# A nanobody against an enterobacterial hemagglutinin

The chemical problem at this site was that greasy and charged groups lay close together. A binder had to cover the target's leucines and isoleucines while accommodating its aspartates, its lysines and some exposed backbone. The target was a hemagglutinin from Enterobacterales, possibly a single domain of it, and the binder was a 124-residue nanobody.

Target sequence: MDPLGLSFIDIIGDAAQTTGKKYQGAEIYKITSKVKIGDATFKNGDYFYLDNLHKDHYETFSALDKSKGVFNLDGSYNERKSGKAAKRKGPGC

Starting nanobody: QVQLQESGGGLVQAGGSLRLSCAASEHISDIFMMGWFRQAPGKEREFVAAILWRIGRTYYADSVKGRFTISRDNAKRTQYLQMSSLKPEDTAVYYCAAALRYRPGSLDELFQYWGQGTQVTVSS

Structure prediction before any mutation:
């Protein structure tokens, strides 16, 4: 739990911008500045989107479409979903 | 390692003002958040204020809202705590804290690095 009420988006801040592209209805955001969350480091070219089905987690990817894990809305790492996501390529951006 | 150097503490009369500064060592490039905690004798350390470094969003403990202002100078890797309308109960050692990455946890677990503290004494 985050006592400051930080969300994944708050943590990202201005380090990402919308791409104007969508994947299955979800807006795709591209990382433009380095930001560190848990053990992950996101850098220029990485991207993410909010899962459109449940809207309760973010899917993140490297610029080469490798999963960088699943993050809950509060910015915490979702270990269970990340394990499944690690075996899938991203949608390409 | 990250080194934090506080300055600006001292003795001030109630109703007065004081400005604390804390600089992070020059080799630190990716500050996520900085903040201030304080500890009075015999009490647990308590949160005072924090600032998200990249976007400048600020957070305050209820006891200091409206009286204290946290700010940062990114170029100098320095945060500031402007304290106004000081009260005797603000007397404490004030600690600079910093985080280079987000990690969820309790308030003090959000911060990975700590300064040695600077004394603030508010007399009536």
């Amino acid at each position: 739990m985050d006592p400051l009420g930080l969300s994944f988006i708050d943590i990202i801040g201005d380090a990402a911008q919308t791409t104007g592209k969508k994947y299955q209805g979800a807006e795709i955001y591209k990382i433009t500045s380095k930001v560190k969350i848990g053990d992950a480091t996101f850098k220029n070219g990485d991207y993410f989107y909010l899962d459109n089905l449940h809207k309760d987690h973010y899917e993140t990817f490297s610029a080469l479409d490798k999963s960088k894990g699943v993050f809950n809305l509060d910015g915490s790492y979702n270990e269970r979903k990340s394990g499944k996501a690690a075996k899938r390529k991203g949608p390409g951006c | 390692q990250v080194q934090l150097q506080e300055s600006g503490g001292g003795l001030v009369q109630a109703g007065g003002s004081l400005r604390l500064s804390c600089a992070a060592s020059e080799h630190i490039s990716d500050i996520f958040m900085m903040g201030w905690f304080r500890q009075a004798p015999g009490k647990e350390r308590e949160f005072v204020a924090a600032i998200l470094w990249r976007i400048g969003r600020t957070y305050y403990a209820d006891s200091v809202k409206g009286r204290f202002t946290i700010s940062r100078d990114n170029a100098k890797r320095t945060q500031y705590l402007q304290m106004s309308s000081l009260k005797p109960e603000d007397t404490a050692v004030y600690y600079c804290a910093a985080a280079l990455r987000y990690r969820p946890g309790s308030l003090d677990e959000l911060f990975q690095y700590w300064g040695q503290g600077t004394q603030v004494t508010v007399s009536s």

Every structure and every effect on binding described here came from computation, not experiment. Residues are numbered sequentially along each chain, without an antibody numbering scheme. Each candidate carried one substitution and was compared with the working design, the best one up to that point.

## The lysine-bearing strand and the CDR2 face

The first candidate had lysine in place of the binder's Arg101, in CDR3. The arginine lay against the target's Lys36, despite their like charges, and hydrogen-bonded to the backbone of Gly38. Our model estimated that the substitution diminished binding. It found no reliable placement for the variant, so I could only infer that the arginine's reach and guanidinium group offered something that charge alone did not.

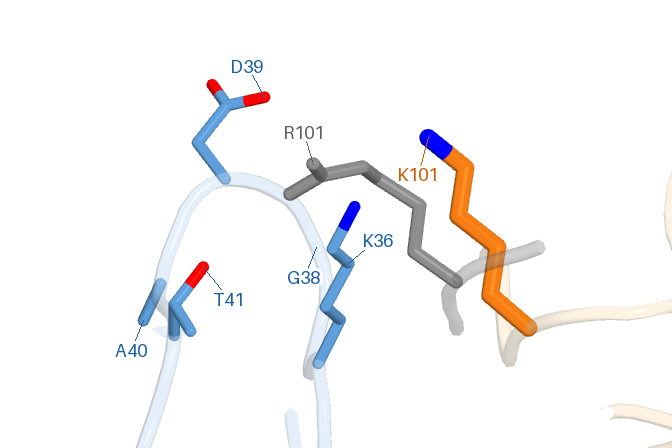
Lysine in place of Arg101 near the target's Lys36, Gly38 and Asp39, with the old side chain gray, the new one orange and target residues blue. In every panel, a dashed line is a polar contact in that particular model; only those that persist from model to model count as bonds in the text.

Next came aspartate in place of Tyr59, a CDR2 residue whose ring rested on the target's Leu4 and Leu6. The predicted interface was plausibly less stable, and its geometry was uncertain. A short carboxylate would probably have been a poor cover for two leucines.

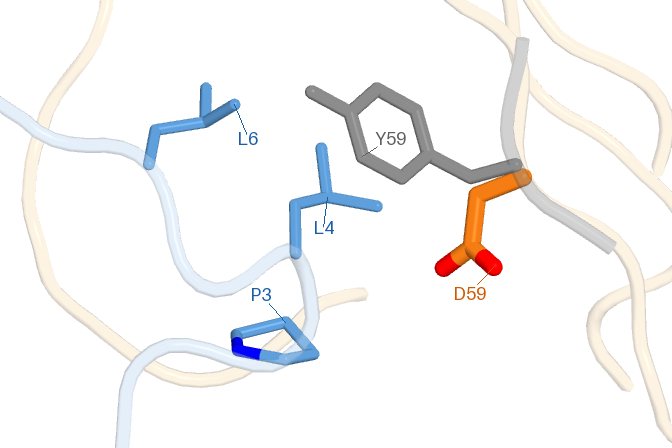
Aspartate in place of Tyr59, with the target's Pro3, Leu4 and Leu6.

In CDR1, leucine was tried in place of Asp30, which touched the target's Lys34 and formed a salt bridge with it. The change decreased the binder's predicted affinity. No dependable complex emerged, but losing the lysine's charge partner was the likeliest cause.

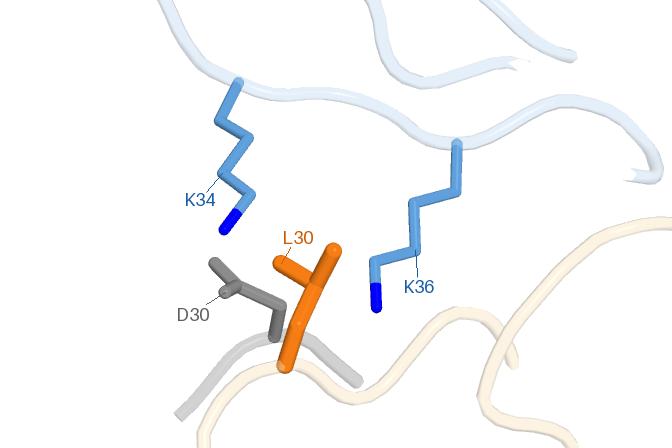
Leucine in place of Asp30, with the target's Lys34 and Lys36.

Another candidate put lysine in place of Arg54. This CDR2 arginine lay over the target's Asp14 and Ala15 and hydrogen-bonded to the backbone of Lys34. In a word, the prediction was worse. The variant could not be docked with confidence; perhaps lysine lacked the broad, flat end with which arginine both covered surface and donated a hydrogen bond.

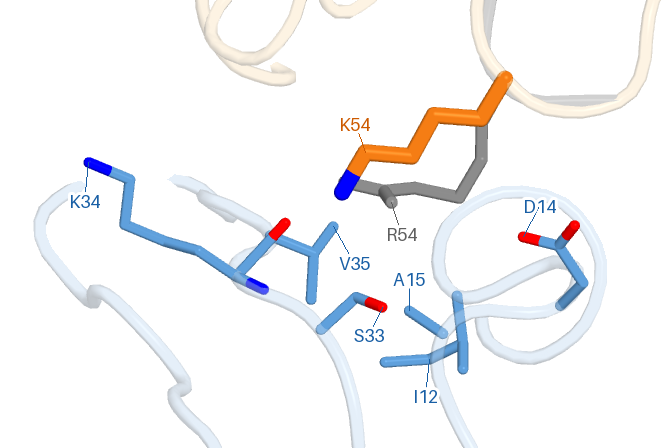
Lysine in place of Arg54, laid onto the earlier design's pose, with the target's Asp14, Ala15 and Lys34.

## The N-terminal patch and its surroundings

Methionine was then tried in place of Leu110, a CDR3 residue that touched only the target's Leu4. Our model estimated that this boosted binding greatly. The methionine kept Leu4 and also reached Asp2, although the binder's Tyr102 lost contact with Gly75 and its Arg103 with Gly38. A longer, unbranched chain may have fitted this surface more easily, though the contacts hardly explained so large a gain. The Met110 candidate became the working design.

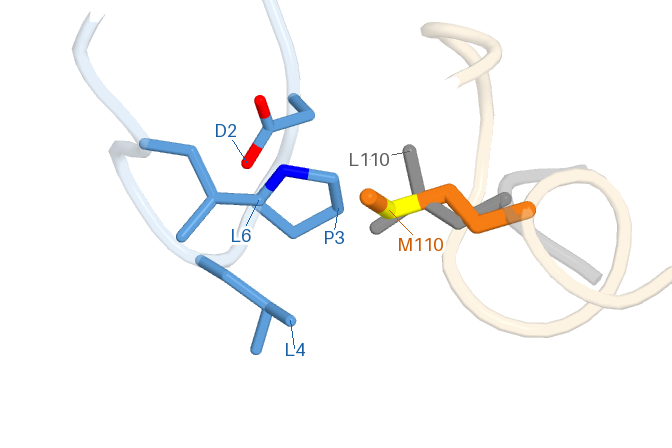
Methionine in place of Leu110, with the target's Asp2, Pro3, Leu4 and Leu6.

The following candidate had arginine in place of Ile55, in CDR2, where the isoleucine sat against Gly13 of the target's helix. The modelled interface was plausibly less stable. The arginine touched Ile9 and formed a salt bridge with Asp10, but the whole binder shifted, breaking its Asp30 salt bridge to Lys34 and the contact of its Phe32 with Ile11. The new ion pair apparently cost more than it returned, and Ile55 stayed.

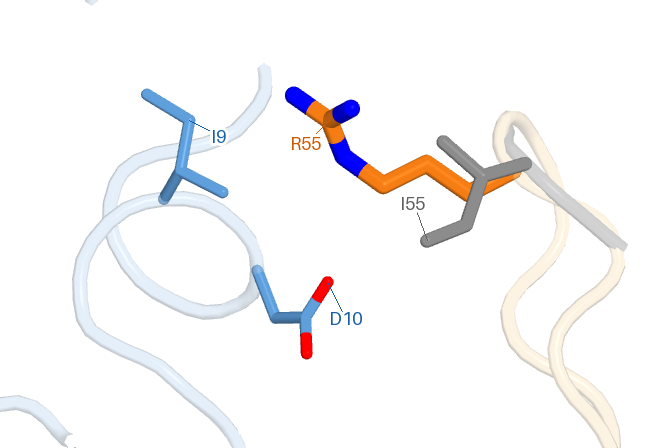
Arginine in place of Ile55, with the old binder laid onto the new pose beside the target's Ile9 and Asp10.

Threonine was tested in place of Asp30, which in the working design formed salt bridges with both Lys34 and Lys36 of the target. The change sharply decreased predicted affinity and left no trustworthy binding geometry. Since neither a greasy nor a small polar side chain had substituted for aspartate, the negative charge itself seemed to matter.

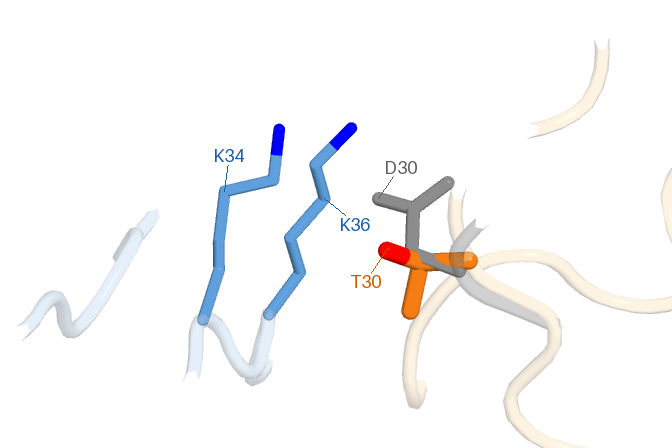
Threonine in place of Asp30, laid onto the earlier design's pose, with the target's Lys34 and Lys36.

Then came histidine in place of Met110, which lay against the target's Asp2 and Leu4. I would sum up the prediction as much worse. The histidine hydrogen-bonded to Asp2 and touched Pro3 but left Leu4, while the binder's Phe32 lost Leu6 and its Tyr102 lost Asp2. A rigid ring probably could not follow the surface as methionine had, and one hydrogen bond did not compensate.

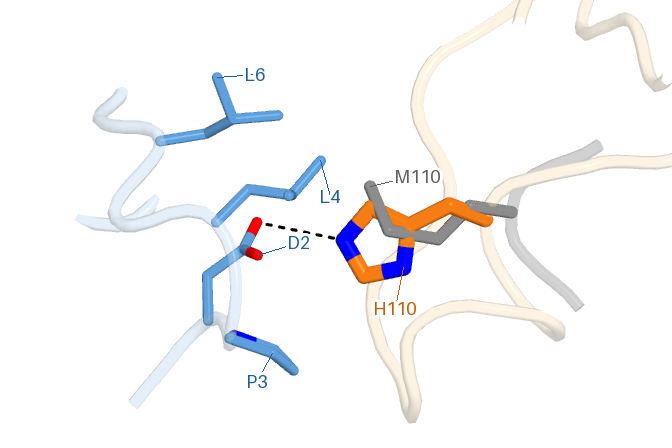
Histidine in place of Met110, with the target's Asp2, Pro3, Leu4 and Leu6.

## CDR1 and the flank of CDR3

Isoleucine was put in place of Phe32, the CDR1 residue that covered the target's Leu6 and Ile11. Our model estimated that binding improved. The isoleucine kept Ile11 and exchanged Leu6 for Val35. Elsewhere, the binder's Tyr102 gained a hydrogen bond to the Asp74 backbone and contact with Gly75 but lost Asp2 and Ile37, and Arg54 lost its bond to the Lys34 backbone. The smaller side chain may have let the loops settle differently. Ile32 joined Met110 in the working design.

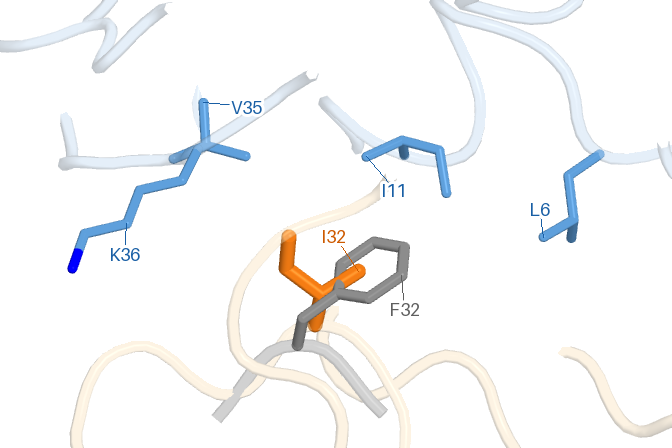
Isoleucine in place of Phe32, with the target's Leu6, Ile11, Val35 and Lys36.

The next candidate had asparagine in place of Leu107, a CDR3 side chain nestled against the target's Pro3 and Leu4. The computed interface was plausibly less stable. Asparagine only grazed Pro3, and although the binder's Met110 picked up Leu4, its Met33 lost that contact. A short amide was presumably a poor partner for two nonpolar residues.

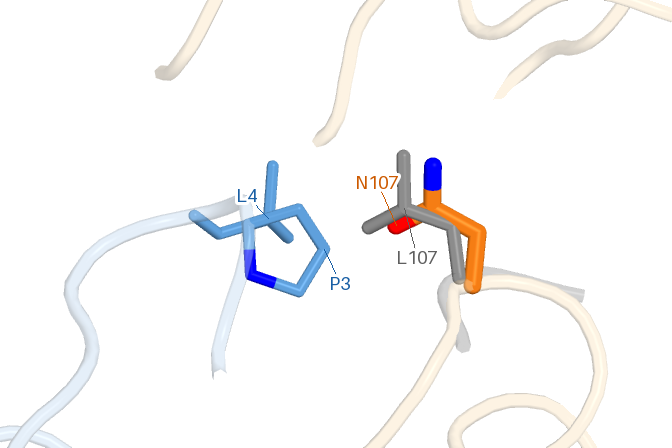
Asparagine in place of Leu107, with the target's Pro3 and Leu4.

Nearby, leucine was tried in place of Gly105, whose backbone hydrogen-bonded to that of the target's Met1. The change left predicted affinity about the same. The leucine merely brushed Met1, Asp2 and Pro3, and the backbone bond was gone. The added bulk seemed to find little to bury at the chain's end, so glycine was retained.

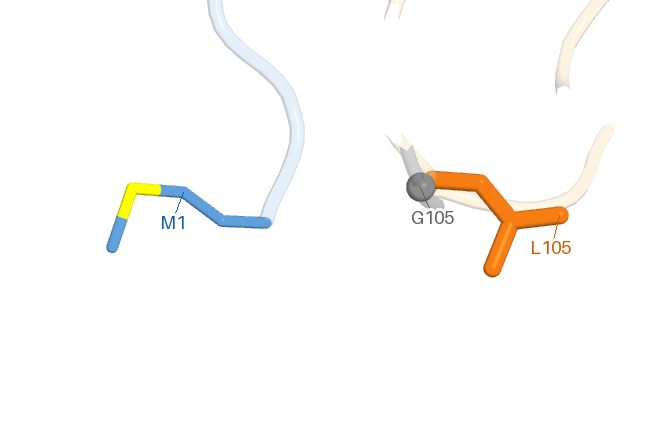
Leucine in place of Gly105, with the target's Met1.

## The end of the helix and the body of CDR3

Arginine in place of Ile55 was tried again, now with Ile32 present and the old isoleucine touching the target's Asp10 and Gly13. The one-word prediction was better. This time the arginine hydrogen-bonded to the backbones of Gly13 and Ala16 and lay against Asp14, to which its own backbone also bonded. The binder's Leu52 and Arg54 made new contacts with Asp14, though Ile32 lost Ile11.

The backbone carbonyls exposed at the end of a helix generally welcome a positive hydrogen-bond donor. As the two Arg55 candidates differed only at position 32, that residue probably influenced whether the arginine could use this site. Arg55 entered the working design.

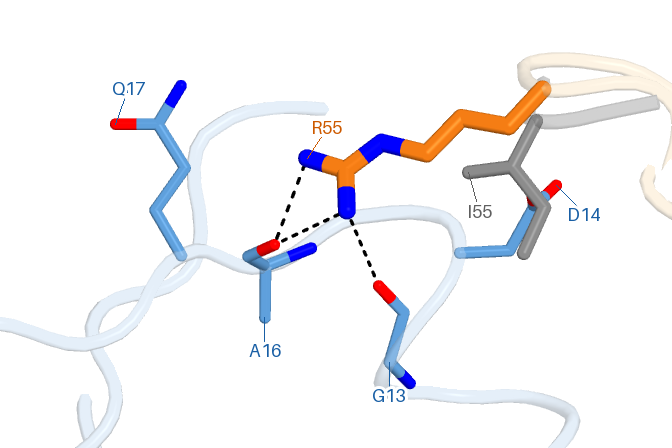
Arginine in place of Ile55, with the old binder laid onto the new pose beside the target's Gly13, Asp14, Ala16 and Gln17.

Glutamine was then put in place of Met110, which by now touched the target's Asp2, Pro3 and Leu4. Our model estimated that binding was essentially unchanged. Glutamine made only glancing contact with Asp2 and Leu6, while the binder's Tyr59 and Leu107 took up Leu4. Set beside leucine and histidine, this suggested that a long, flexible chain unbranched near its base mattered more than greasiness. Methionine stayed.

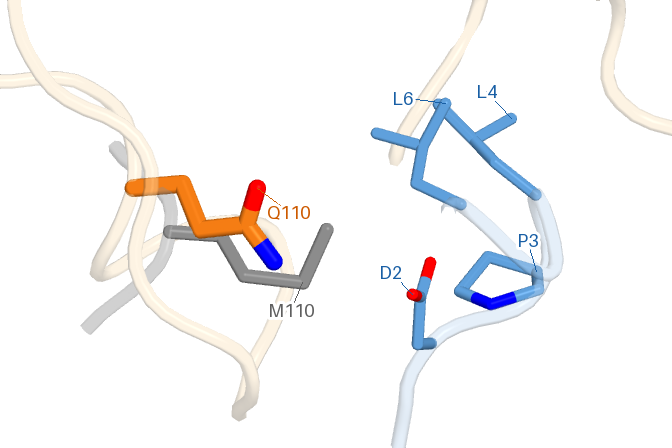
Glutamine in place of Met110, with the target's Asp2, Pro3, Leu4 and Leu6.

Another candidate had leucine in place of Tyr102. This CDR3 tyrosine lay against the target's Leu6 and Ile11, hydrogen-bonded to the Asp74 backbone, and paired its own backbone with Lys36 and Gly38. The predicted interface was plausibly far less stable, with no credible docking arrangement. Leucine could in principle have kept the backbone pairing, so I suspected that the ring and its hydroxyl had anchored the loop.

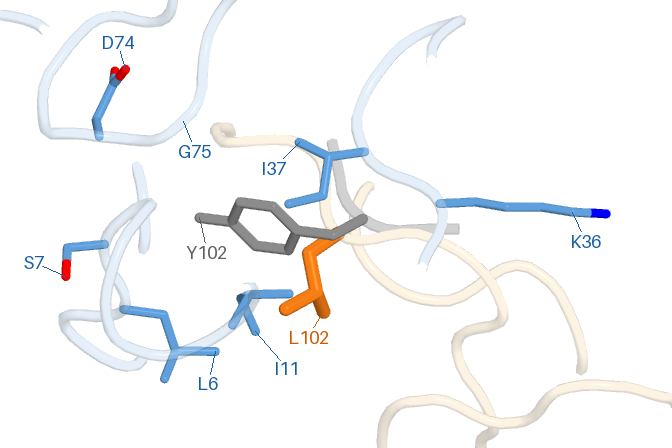
Leucine in place of Tyr102, laid onto the earlier design's pose, with the target's Leu6, Ile11, Lys36 and Asp74.

Glycine was tested in place of Arg55, removing the side chain that reached the target's Gly13 and Ala16 backbones and covered Asp14. The change decreased predicted affinity. Glycine made no lasting contact, and the binder's Leu52 lost Asp14. Arg54 traded its backbone bond to Asp14 for a salt bridge, which apparently did not make up for the vacated helix end.

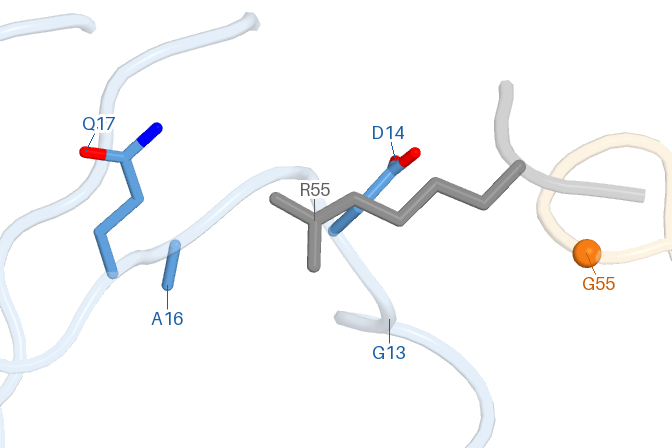
Glycine in place of Arg55, with the target's Gly13, Asp14, Ala16 and Gln17.

Asparagine in place of Arg55 put a short, neutral donor at the same site by the target's Gly13, Asp14 and Ala16. In a word, the computed result was worse. The asparagine just skimmed Asp10, and its neighbours rearranged much as they had with glycine. Being polar was seemingly not enough without arginine's length or charge.

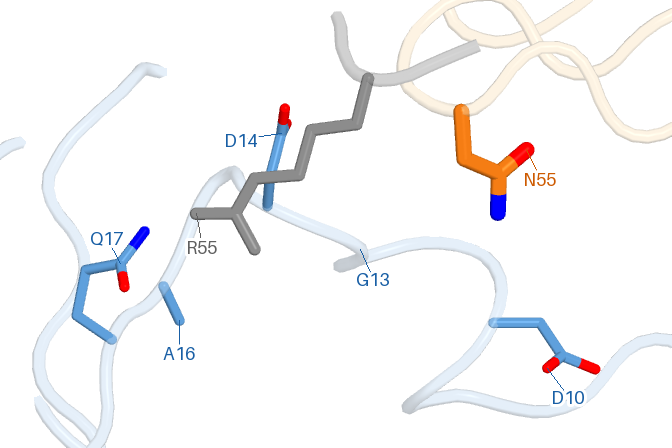
Asparagine in place of Arg55, with the target's Asp10, Gly13, Asp14 and Ala16.

## Either side of the strand

Aspartate was tried in place of Arg101, which still sat close to the target's like-charged Lys36 and bonded to the Gly38 backbone. Our model estimated that this diminished binding severely. The aspartate touched Lys36 without forming a salt bridge. The binder's Arg103 took over bonding to Gly38, but Met110 lost Asp2, Pro3 and Leu4. Together with the lysine result, this suggested that arginine's shape and hydrogen bonding outweighed any repulsion from Lys36.

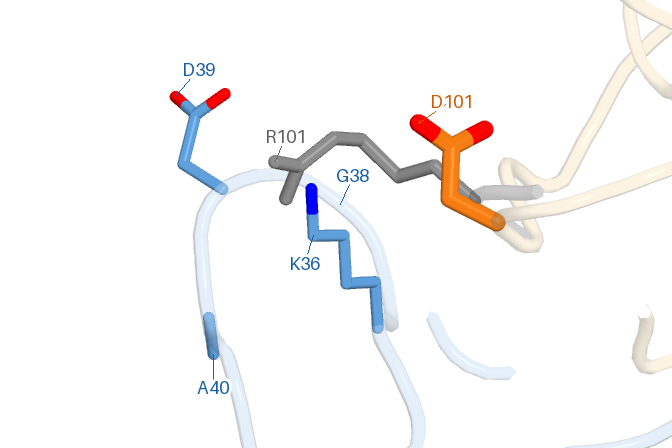
Aspartate in place of Arg101, with the target's Lys36, Gly38, Asp39 and Ala40.

Tyrosine was put in place of Arg54, which at this stage touched and hydrogen-bonded to the target's Ser33 and bonded through its backbone to Asp14. The modelled interface was plausibly more stable. Tyrosine kept the Asp14 bond, spread across Asp14, Ala15, Ser33 and Lys34, and hydrogen-bonded to the Lys34 backbone. The binder's Phe47 gained Pro3 and its Tyr59 and Leu107 gained Leu4, though Met110 lost Asp2 and Pro3, and Arg55 its bond to Gly13. A flat group bearing a donor, which lysine lacked, seemed to suit this spot. Tyr54 was kept.

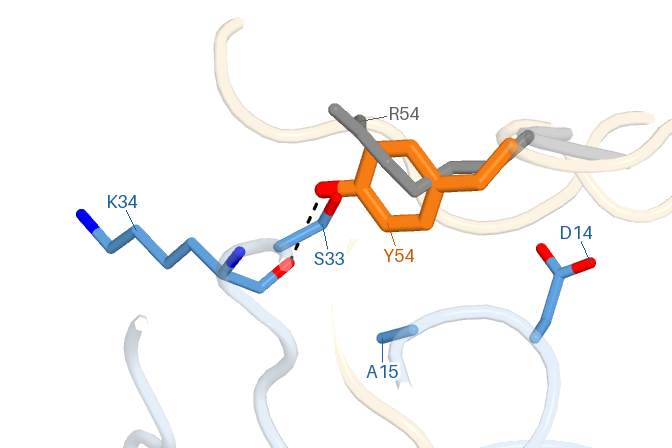
Tyrosine in place of Arg54, with the target's Asp14, Ala15, Ser33 and Lys34.

## The whole interface

That candidate was the best overall, carrying Ile32, Tyr54, Arg55 and Met110. Its complex was modelled with confidence, and it was predicted to bind far better than the starting nanobody.

Final nanobody: QVQLQESGGGLVQAGGSLRLSCAASEHISDIIMMGWFRQAPGKEREFVAAILWYRGRTYYADSVKGRFTISRDNAKRTQYLQMSSLKPEDTAVYYCAAALRYRPGSLDEMFQYWGQGTQVTVSS

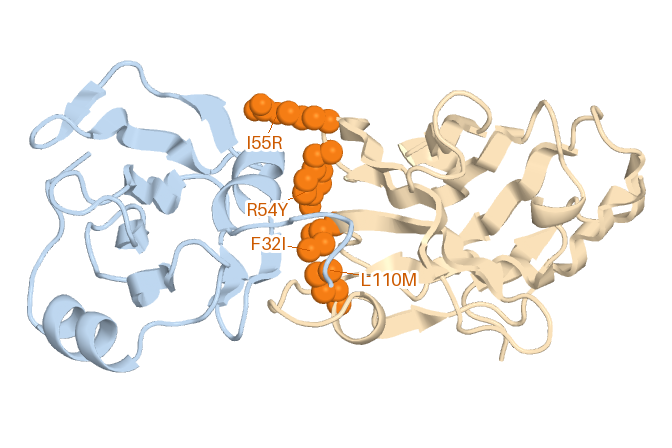
The final complex, with the target pale blue, the binder pale orange and the side chains that differ from the start as orange spheres.

The predictions favored a binder anchored along the target's Lys36 to Gly38 by Arg101 and Tyr102, with an acid at position 30 facing Lys34. Over the target's Pro3, Leu4 and Leu6, they favored substantial hydrophobic side chains at binder positions 59 and 107, and a long, flexible one at 110, where glutamine did about as well as methionine. They preferred a compact aliphatic residue at 32 beside the target's Val35, and a flat hydrogen-bond donor at 54 between helix and strand. Arginine at 55 was favored for the helix end, but only once Ile32 was present.

The predictions argued against short polar groups at 59 and 107, a rigid ring at 110, an uncharged residue at 30, leucine at 102 and shortening Arg55. They also disfavored choosing by charge alone: lysine stood in for neither Arg54 nor Arg101, and an acid at 101, right beside the target's Lys36, was expected to weaken binding greatly.